Side-chain swaps in a nanobody designed against NirD

The target was NirD, the small subunit of a bacterial nitrite reductase. The site was made mostly of loops, with a few strand residues among them, and offered a mixture of charged groups, hydrophobic side chains and exposed backbone. All structures and binding outcomes described here were computed, not measured.

Target sequence: MIQTIVPTQSNCETIQWISICTLEDIYPNTGVCAWVNGEQIAIFRVVGREDETNRNAINNNQVYAISNYDPFSQAYVLSRGLVGDRNGVLKVASPIYKQNFCLATGRCLDDETVSLPVFPVRVVDGQVEVGFASAA

Starting nanobody sequence: QVQLVESGGGLVQAGGSLRLSCAASRSNAIIYAMGWYRQAPGKQRELVADINLQGYTTYADSVKGRFTIARDNAKNTAYLQMNSLKPEDTAVYYCNANAYSDGYGLLWGQGTQVTVSS

Folding the sequences together gives this model.
Amino acid sequence: MIQTIVPTQSNCETIQWISICTLEDIYPNTGVCAWVNGEQIAIFRVVGREDETNRNAINNNQVYAISNYDPFSQAYVLSRGLVGDRNGVLKVASPIYKQNFCLATGRCLDDETVSLPVFPVRVVDGQVEVGFASAA
Amino acid sequence: QVQLVESGGGLVQAGGSLRLSCAASRSNAIIYAMGWYRQAPGKQRELVADINLQGYTTYADSVKGRFTIARDNAKNTAYLQMNSLKPEDTAVYYCNANAYSDGYGLLWGQGTQVTVSS
């Protein structure tokens, strides 16, 4: 099978989706930690964010999945970070040294050389699912 | 090693438009996020826009409503449509990507100059 970085969510023809929890298991504007597929992942639920230029935020929950590992403190703590916004960018501040990471892309807003792994994530029928691209 | 190839910069009058492109050199690389930073003379580099594999976008407040980022995952390519350009948008625009590796870092393109004349 020829593996490509596929467009859309048919990336490499499959994304393997793993159900983690219900959306209601995540308190609004907070994160939880999950072990899935060998990764410690921080999953955030953002509710009530104003995003009028992007209709995705209307009356909706947006979920994000990033590595739970904070490379500045070398600890798995980001799910306990403070969710917020910096200049229009949704982010989480690490609870240890306060570096900020973009929730959608994992980029550190305080150090342009640092980013975190990010993971596809969605809500289907109230279930939060994390996606892993298969090498196909 | 993934490399980023940028294009689309140039000189444009205020109110005009430009479209930047950034293509990753390997089609089989997993690129979780792609985007642009910009740096004007004497200023710190700032995030402009980025987009993840699922199409979720993030924009700096200064460009919301004027710039649109999109990606074509089959080509591992991102596009930044820049409309209603202002002189303060003048900067070197750097493509970047979060391609999975053993590190926690971003890959950077060489940068492309955008100059908006008044």

Residues are numbered sequentially along each chain, without an antibody numbering scheme. Every swap was made in the nanobody, and each variant was built on the best design so far and compared with it.

The first variant was Thr58Lys, at a CDR2 threonine that rested against the target's Val89 and Cys102. It was predicted to bind far worse, and no reliable complex emerged. A long, charged side chain probably suited this small nonpolar patch poorly.

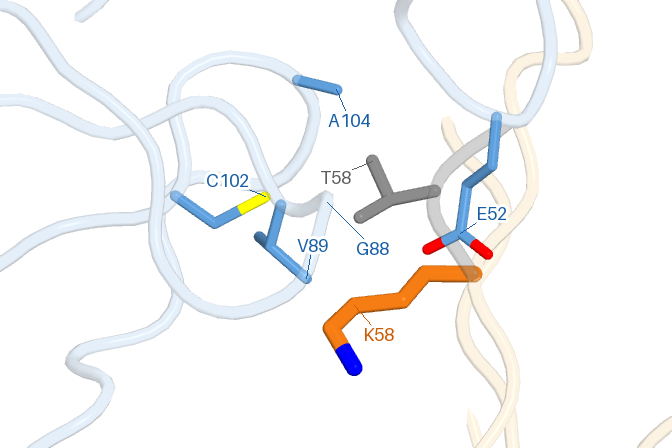
Thr58Lys, with the old side chain in gray, the new one in orange and target residues, including Val89 and Cys102, in blue. Throughout, dashed lines are the polar contacts of just the one model drawn; only those that persist from model to model count as bonds in the text.

Gly105Ser changed a CDR3 glycine whose backbone hydrogen-bonded to the target's Ser115. The swap was predicted to be neutral and was not kept. The serine made no consistent contact, and the nanobody's Tyr104 came away from the target's Leu116, which suggested that neither lost interaction counted for much.

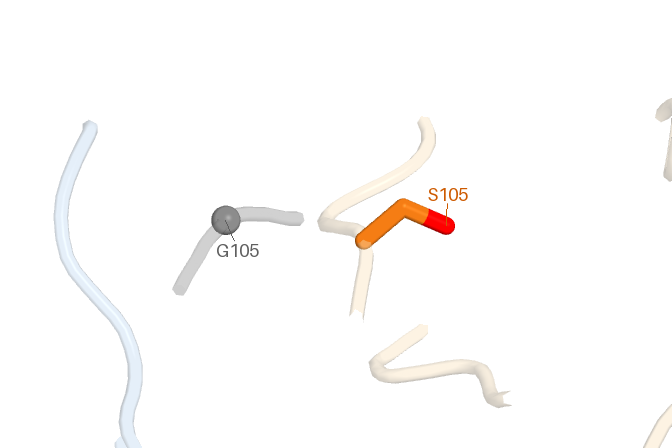
Gly105Ser, with the old binder laid onto the new pose and no target residue near enough to draw.

Gly35Tyr put an aromatic ring on a CDR1 position that had only grazed the target's Arg107. Predicted affinity decreased sharply. The nanobody could not be placed with confidence, possibly because there was no room for a ring beside the arginine.

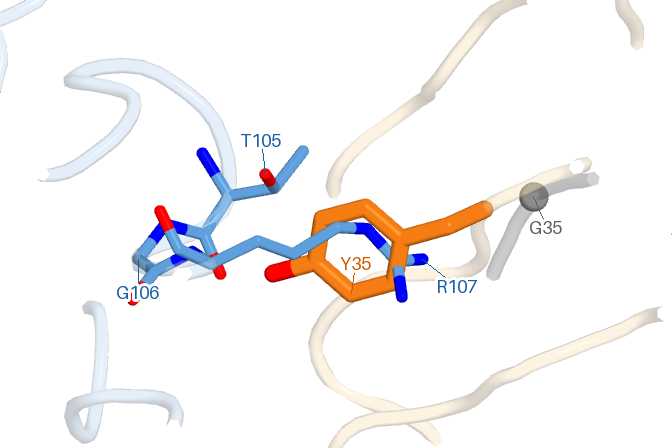
Gly35Tyr laid onto the earlier design's pose, with target Thr105, Gly106 and Arg107.

Tyr32Trp/Gly35Glu gave the same glycine an acidic side chain and enlarged a CDR1 tyrosine that lay against the target's Val118. This variant was inferior by the score, and its binding geometry was uncertain. A glutamate near the target's Arg107 might have paired with it, but crowding at either swapped position could have outweighed any such attraction.

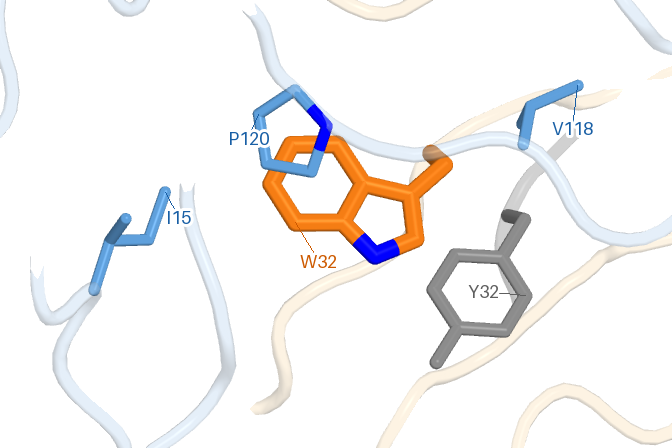
Tyr32Trp, with target Ile15, Val118 and Pro120.

Asp50Asn removed the charge from a CDR2 aspartate that sat against the target's Thr105 and Arg107, hydrogen-bonding to the first and forming a salt bridge with the second. The variant was predicted to bind much more weakly and gave no dependable pose. Asparagine is nearly the same size and can still hydrogen-bond, so the missing charge was the likely cause.

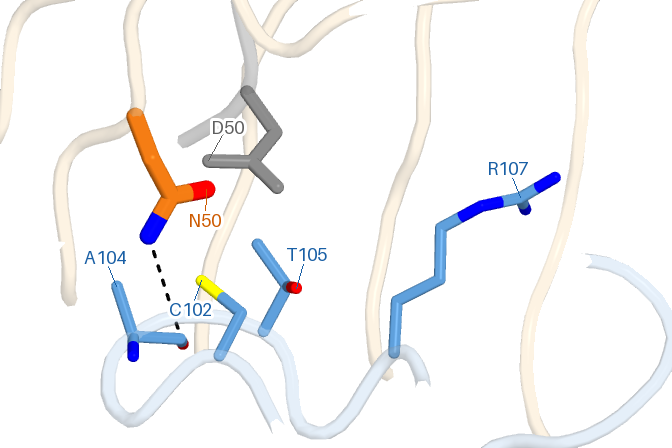
Asp50Asn, with target Cys102, Ala104, Thr105 and Arg107.

Gln54Gly took the side chain off a CDR2 glutamine that touched the target's Pro120 and Val121 and hydrogen-bonded to the Val121 backbone. The swap was predicted to be strongly deleterious. No convincing complex was found, plausibly because an anchor had gone and glycine had loosened the loop.

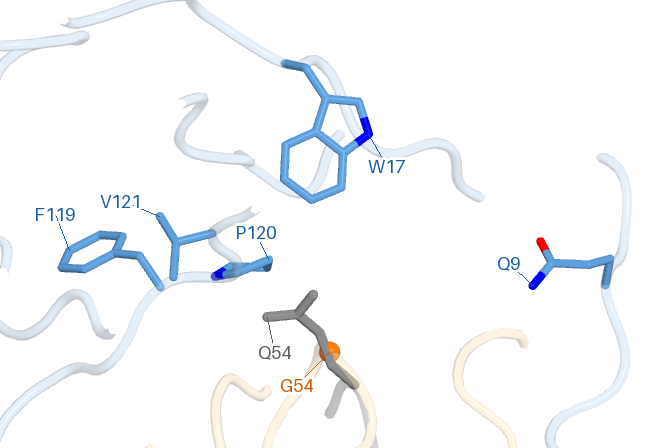
Gln54Gly, with target residues including Trp17, Pro120 and Val121.

Asn98Leu/Leu106Met changed two CDR3 residues. The asparagine had hydrogen-bonded to the target's Ser115 and to the backbone of its Thr105 and Leu116, while the leucine had leaned on Ser115. The variant was predicted to bind better and became the best design so far. In a shifted pose, Leu98 lay against the target's Arg107 and Ser115, and Met106 reached its Glu112, Thr113 and Val114. In the nanobody framework, Tyr37 gained contact with target Glu112 and Leu47 with target Arg107, although Tyr104 in CDR3 left target Leu116. Broader packing apparently more than repaid the lost hydrogen bonds, but neither swap could be credited alone.

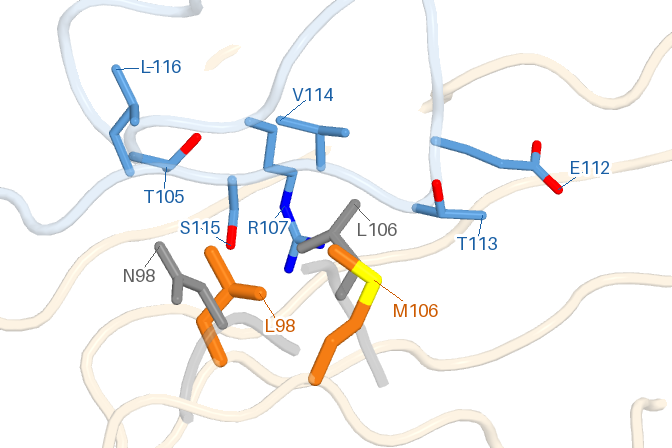
Asn98Leu/Leu106Met, with target Thr105, Arg107 and the stretch from Glu112 to Leu116.

Leu98Gln put a polar amide in place of the new leucine, which touched the target's Arg107 and Ser115. Predicted affinity decreased. The glutamine only brushed the target's Leu116 and Val118, and the nanobody moved: its Ile30 and Tyr32 picked up target Glu13 and Pro120, respectively, while its Met106 and Trp108 lost target Glu112. This suggested that leucine's nonpolar packing helped to seat the nanobody, and the leucine stayed.

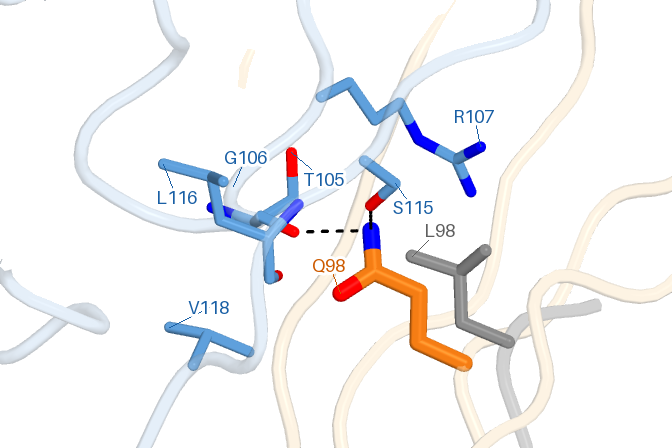
Leu98Gln, with target residues including Arg107, Ser115, Leu116 and Val118.

Ile31Gly/Gly35Arg altered two CDR1 residues that made only glancing contacts, with the target's Glu13 and Arg107, respectively. The variant was far inferior by the score and had no well-defined pose. Arginine would have brought bulk and like charge close to target Arg107, in keeping with a shortage of room at position 35, though losing the isoleucine may also have contributed.

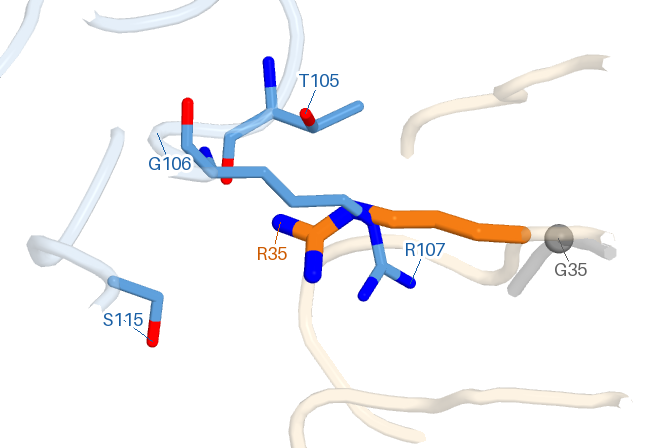
Gly35Arg laid onto the earlier design's pose, with target Thr105, Gly106, Arg107 and Ser115.

Ala33Glu replaced a CDR1 alanine whose methyl group met the target's Thr105. The variant was predicted to bind far worse, and its placement on the target was unreliable. A spot that suited a methyl group probably could not accommodate a longer, charged side chain.

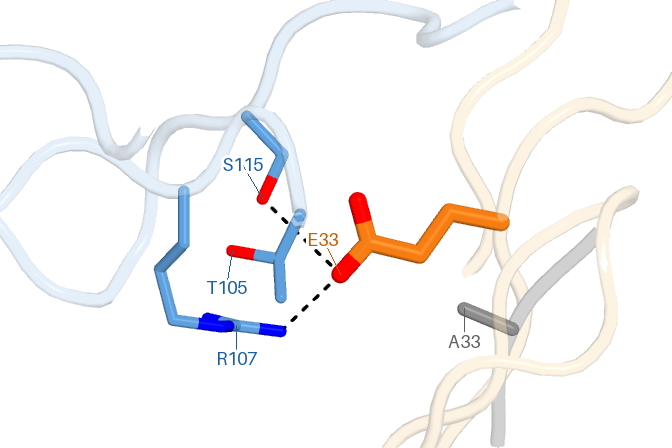
Ala33Glu, with target Thr105, Arg107 and Ser115.

Asp50Tyr exchanged the aspartate that engaged the target's Thr105 and Arg107 for an aromatic residue. Predicted affinity decreased greatly, with no trustworthy model of the complex. Tyrosine can stack on arginine, but here it seemed no substitute for a compact carboxylate.

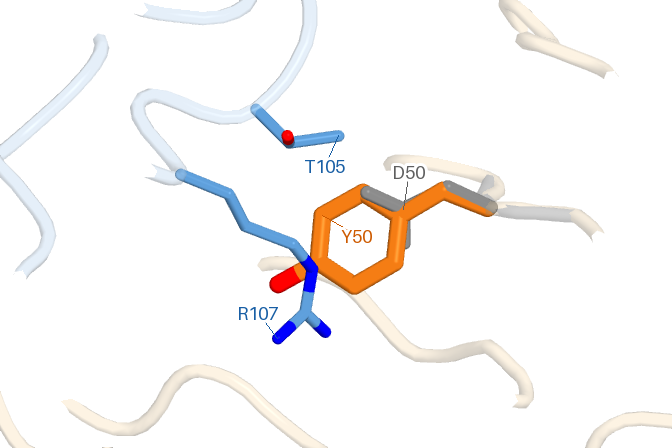
Asp50Tyr laid onto the earlier design's pose, with target Thr105 and Arg107.

Gln54Leu put a nonpolar side chain of similar size where glutamine touched the target's Pro120 and bonded to its Val121 backbone. The variant was predicted to bind much more weakly. Leucine still met the proline, but the hydrogen bond was gone, the pose changed and the nanobody's Met106 lost target Glu112. The glutamine's value therefore seemed to lie in its amide more than its bulk.

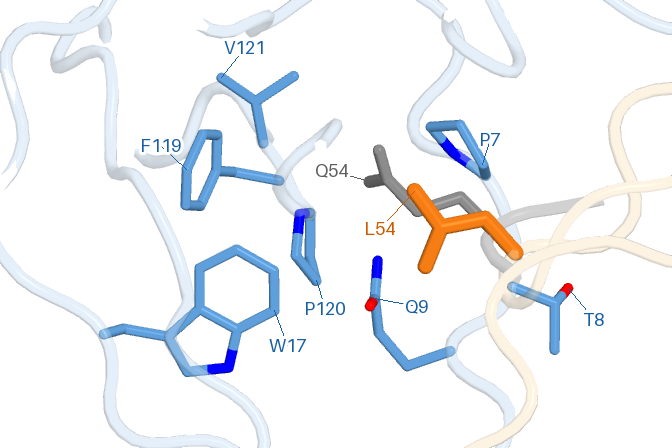
Gln54Leu, with target residues including Phe119, Pro120 and Val121.

Ile30Val trimmed one carbon from a CDR1 isoleucine that lay against the target's Ala133 and Ser134. The swap was predicted to be beneficial and was carried forward with Leu98 and Met106. Valine kept only the Ala133 contact in this model, so the contacts did not explain the gain.

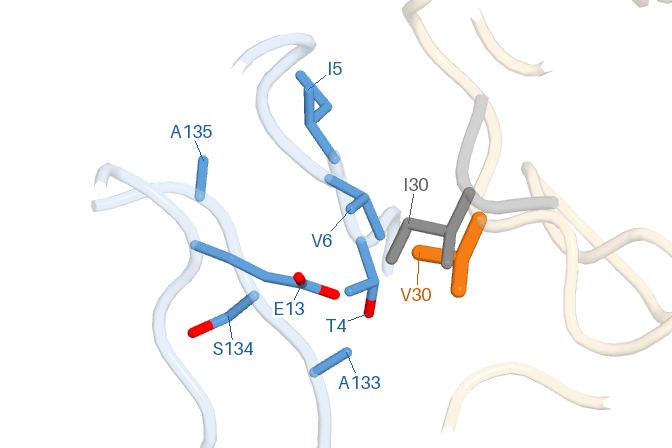
Ile30Val, with target residues including Ala133, Ser134 and Ala135.

Leu98Gln/Tyr100Thr changed the leucine beside the target's Arg107 and Ser115, together with a CDR3 tyrosine that then had no persistent target contact. The pair was predicted to be strongly deleterious. Gln98 hydrogen-bonded to target Ser115, but the nanobody shifted, its Tyr37 lost target Glu112, and its Asn96 lost both packing and a backbone hydrogen bond with target Arg107. A polar residue again seemed a poor replacement for leucine's packing, although the share due to Tyr100Thr could not be separated.

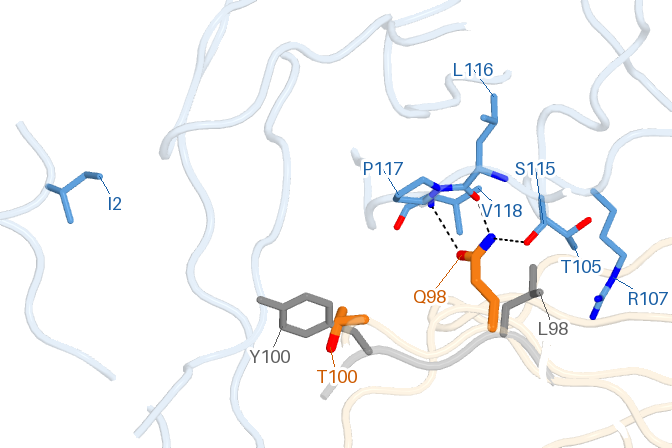
Leu98Gln/Tyr100Thr, with target residues including Arg107 and the stretch from Ser115 to Val118.

Ile31Tyr placed an aromatic ring at a CDR1 position with no stable hold on the target. The variant was predicted to bind more tightly and became the best design so far. The tyrosine made no lasting contact either, but the pose adjusted. The nanobody's Tyr32 now lay against target Leu116 and hydrogen-bonded to its backbone, and its Leu53 reached target Pro120, while its Tyr104 left target Pro117. The benefit was probably indirect, perhaps through the way CDR1 presented the neighboring tyrosine.

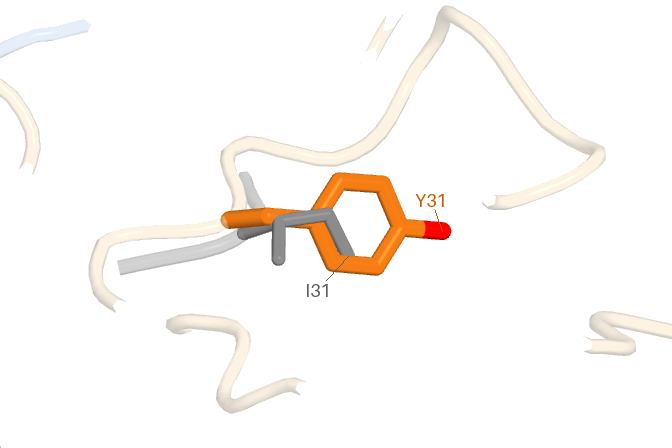
Ile31Tyr, with no target residue near enough to draw.

Asp50Leu substituted a similarly branched hydrocarbon for the aspartate paired with the target's Thr105 and Arg107. The variant was far inferior by the score, and no credible binding arrangement was found. Like asparagine and tyrosine, leucine could not form the salt bridge, which pointed again to a need for negative charge.

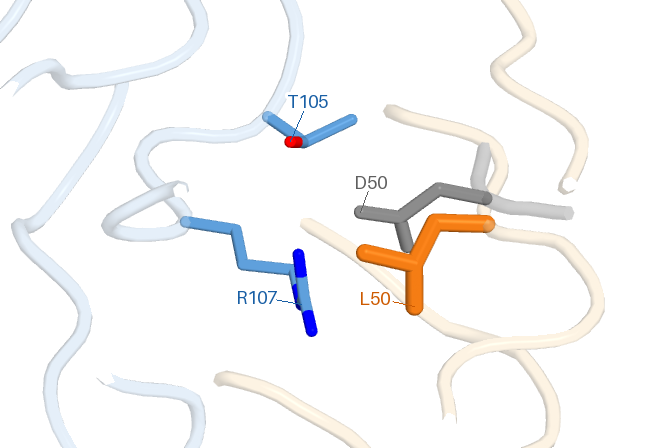
Asp50Leu, with target Thr105 and Arg107.

Gln54Tyr set a ring with a polar tip in place of the glutamine that contacted the target's Pro120 and Val121 backbone. The variant was predicted to bind far worse. Tyrosine touched the proline but made no bond to that backbone. In the altered pose, the nanobody's Tyr104 regained target Pro117, while its Val30 lost target Ala133, Ser134 and Ala135. The hydroxyl presumably could not sit where the amide had.

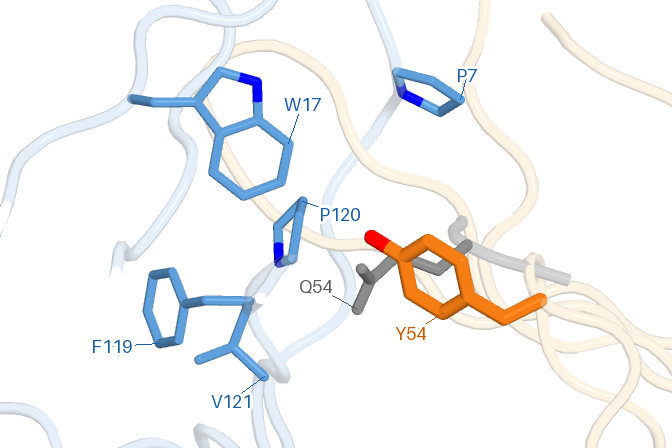
Gln54Tyr, with target residues including Trp17, Pro120 and Val121.

The best design overall carried Ile30Val/Ile31Tyr/Asn98Leu/Leu106Met. It was predicted to bind far better than the starting nanobody, and its interface was modelled with confidence.

Final sequence: QVQLVESGGGLVQAGGSLRLSCAASRSNAVYYAMGWYRQAPGKQRELVADINLQGYTTYADSVKGRFTIARDNAKNTAYLQMNSLKPEDTAVYYCNALAYSDGYGMLWGQGTQVTVSS

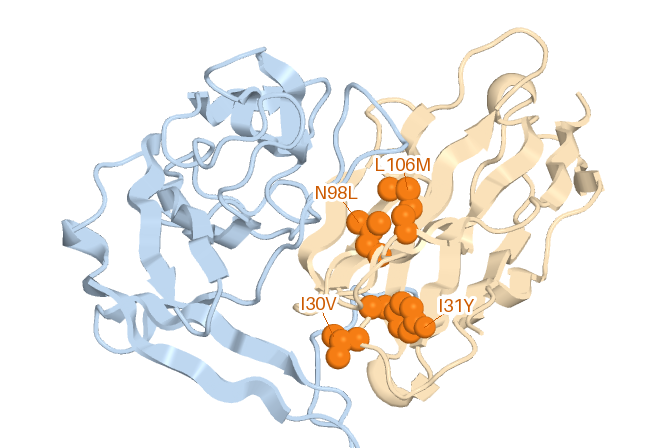
The whole final complex, with the target in pale blue, the nanobody in pale orange and the side chains that differ from the start as orange spheres.

Taken together, the predictions favored a binder with two polar anchors in CDR2: an aspartate at 50 to engage the target's Arg107 and Thr105, and a glutamine at 54 to bond to its Val121 backbone. Every replacement tried at either position was predicted to be strongly deleterious. Near target Thr105 and Arg107 they favored small nanobody residues, alanine at 33 and glycine at 35, and at 58 they preferred threonine to lysine.

Around those anchors, the predictions favored nonpolar packing, with leucine at 98 against the target's Arg107 and Ser115, accompanied by methionine at 106 along its Glu112 to Val114. In CDR1 they favored valine at 30 beside target Ala133, and tyrosine at 31, which seemed to help the nanobody's Tyr32 settle along target Leu116 to Val118. The changes they disfavored were removing the charge at 50, losing the amide at 54, adding bulk or charge at 33, 35 or 58, and trading the leucine at 98 for a polar side chain, even one that offered a new hydrogen bond.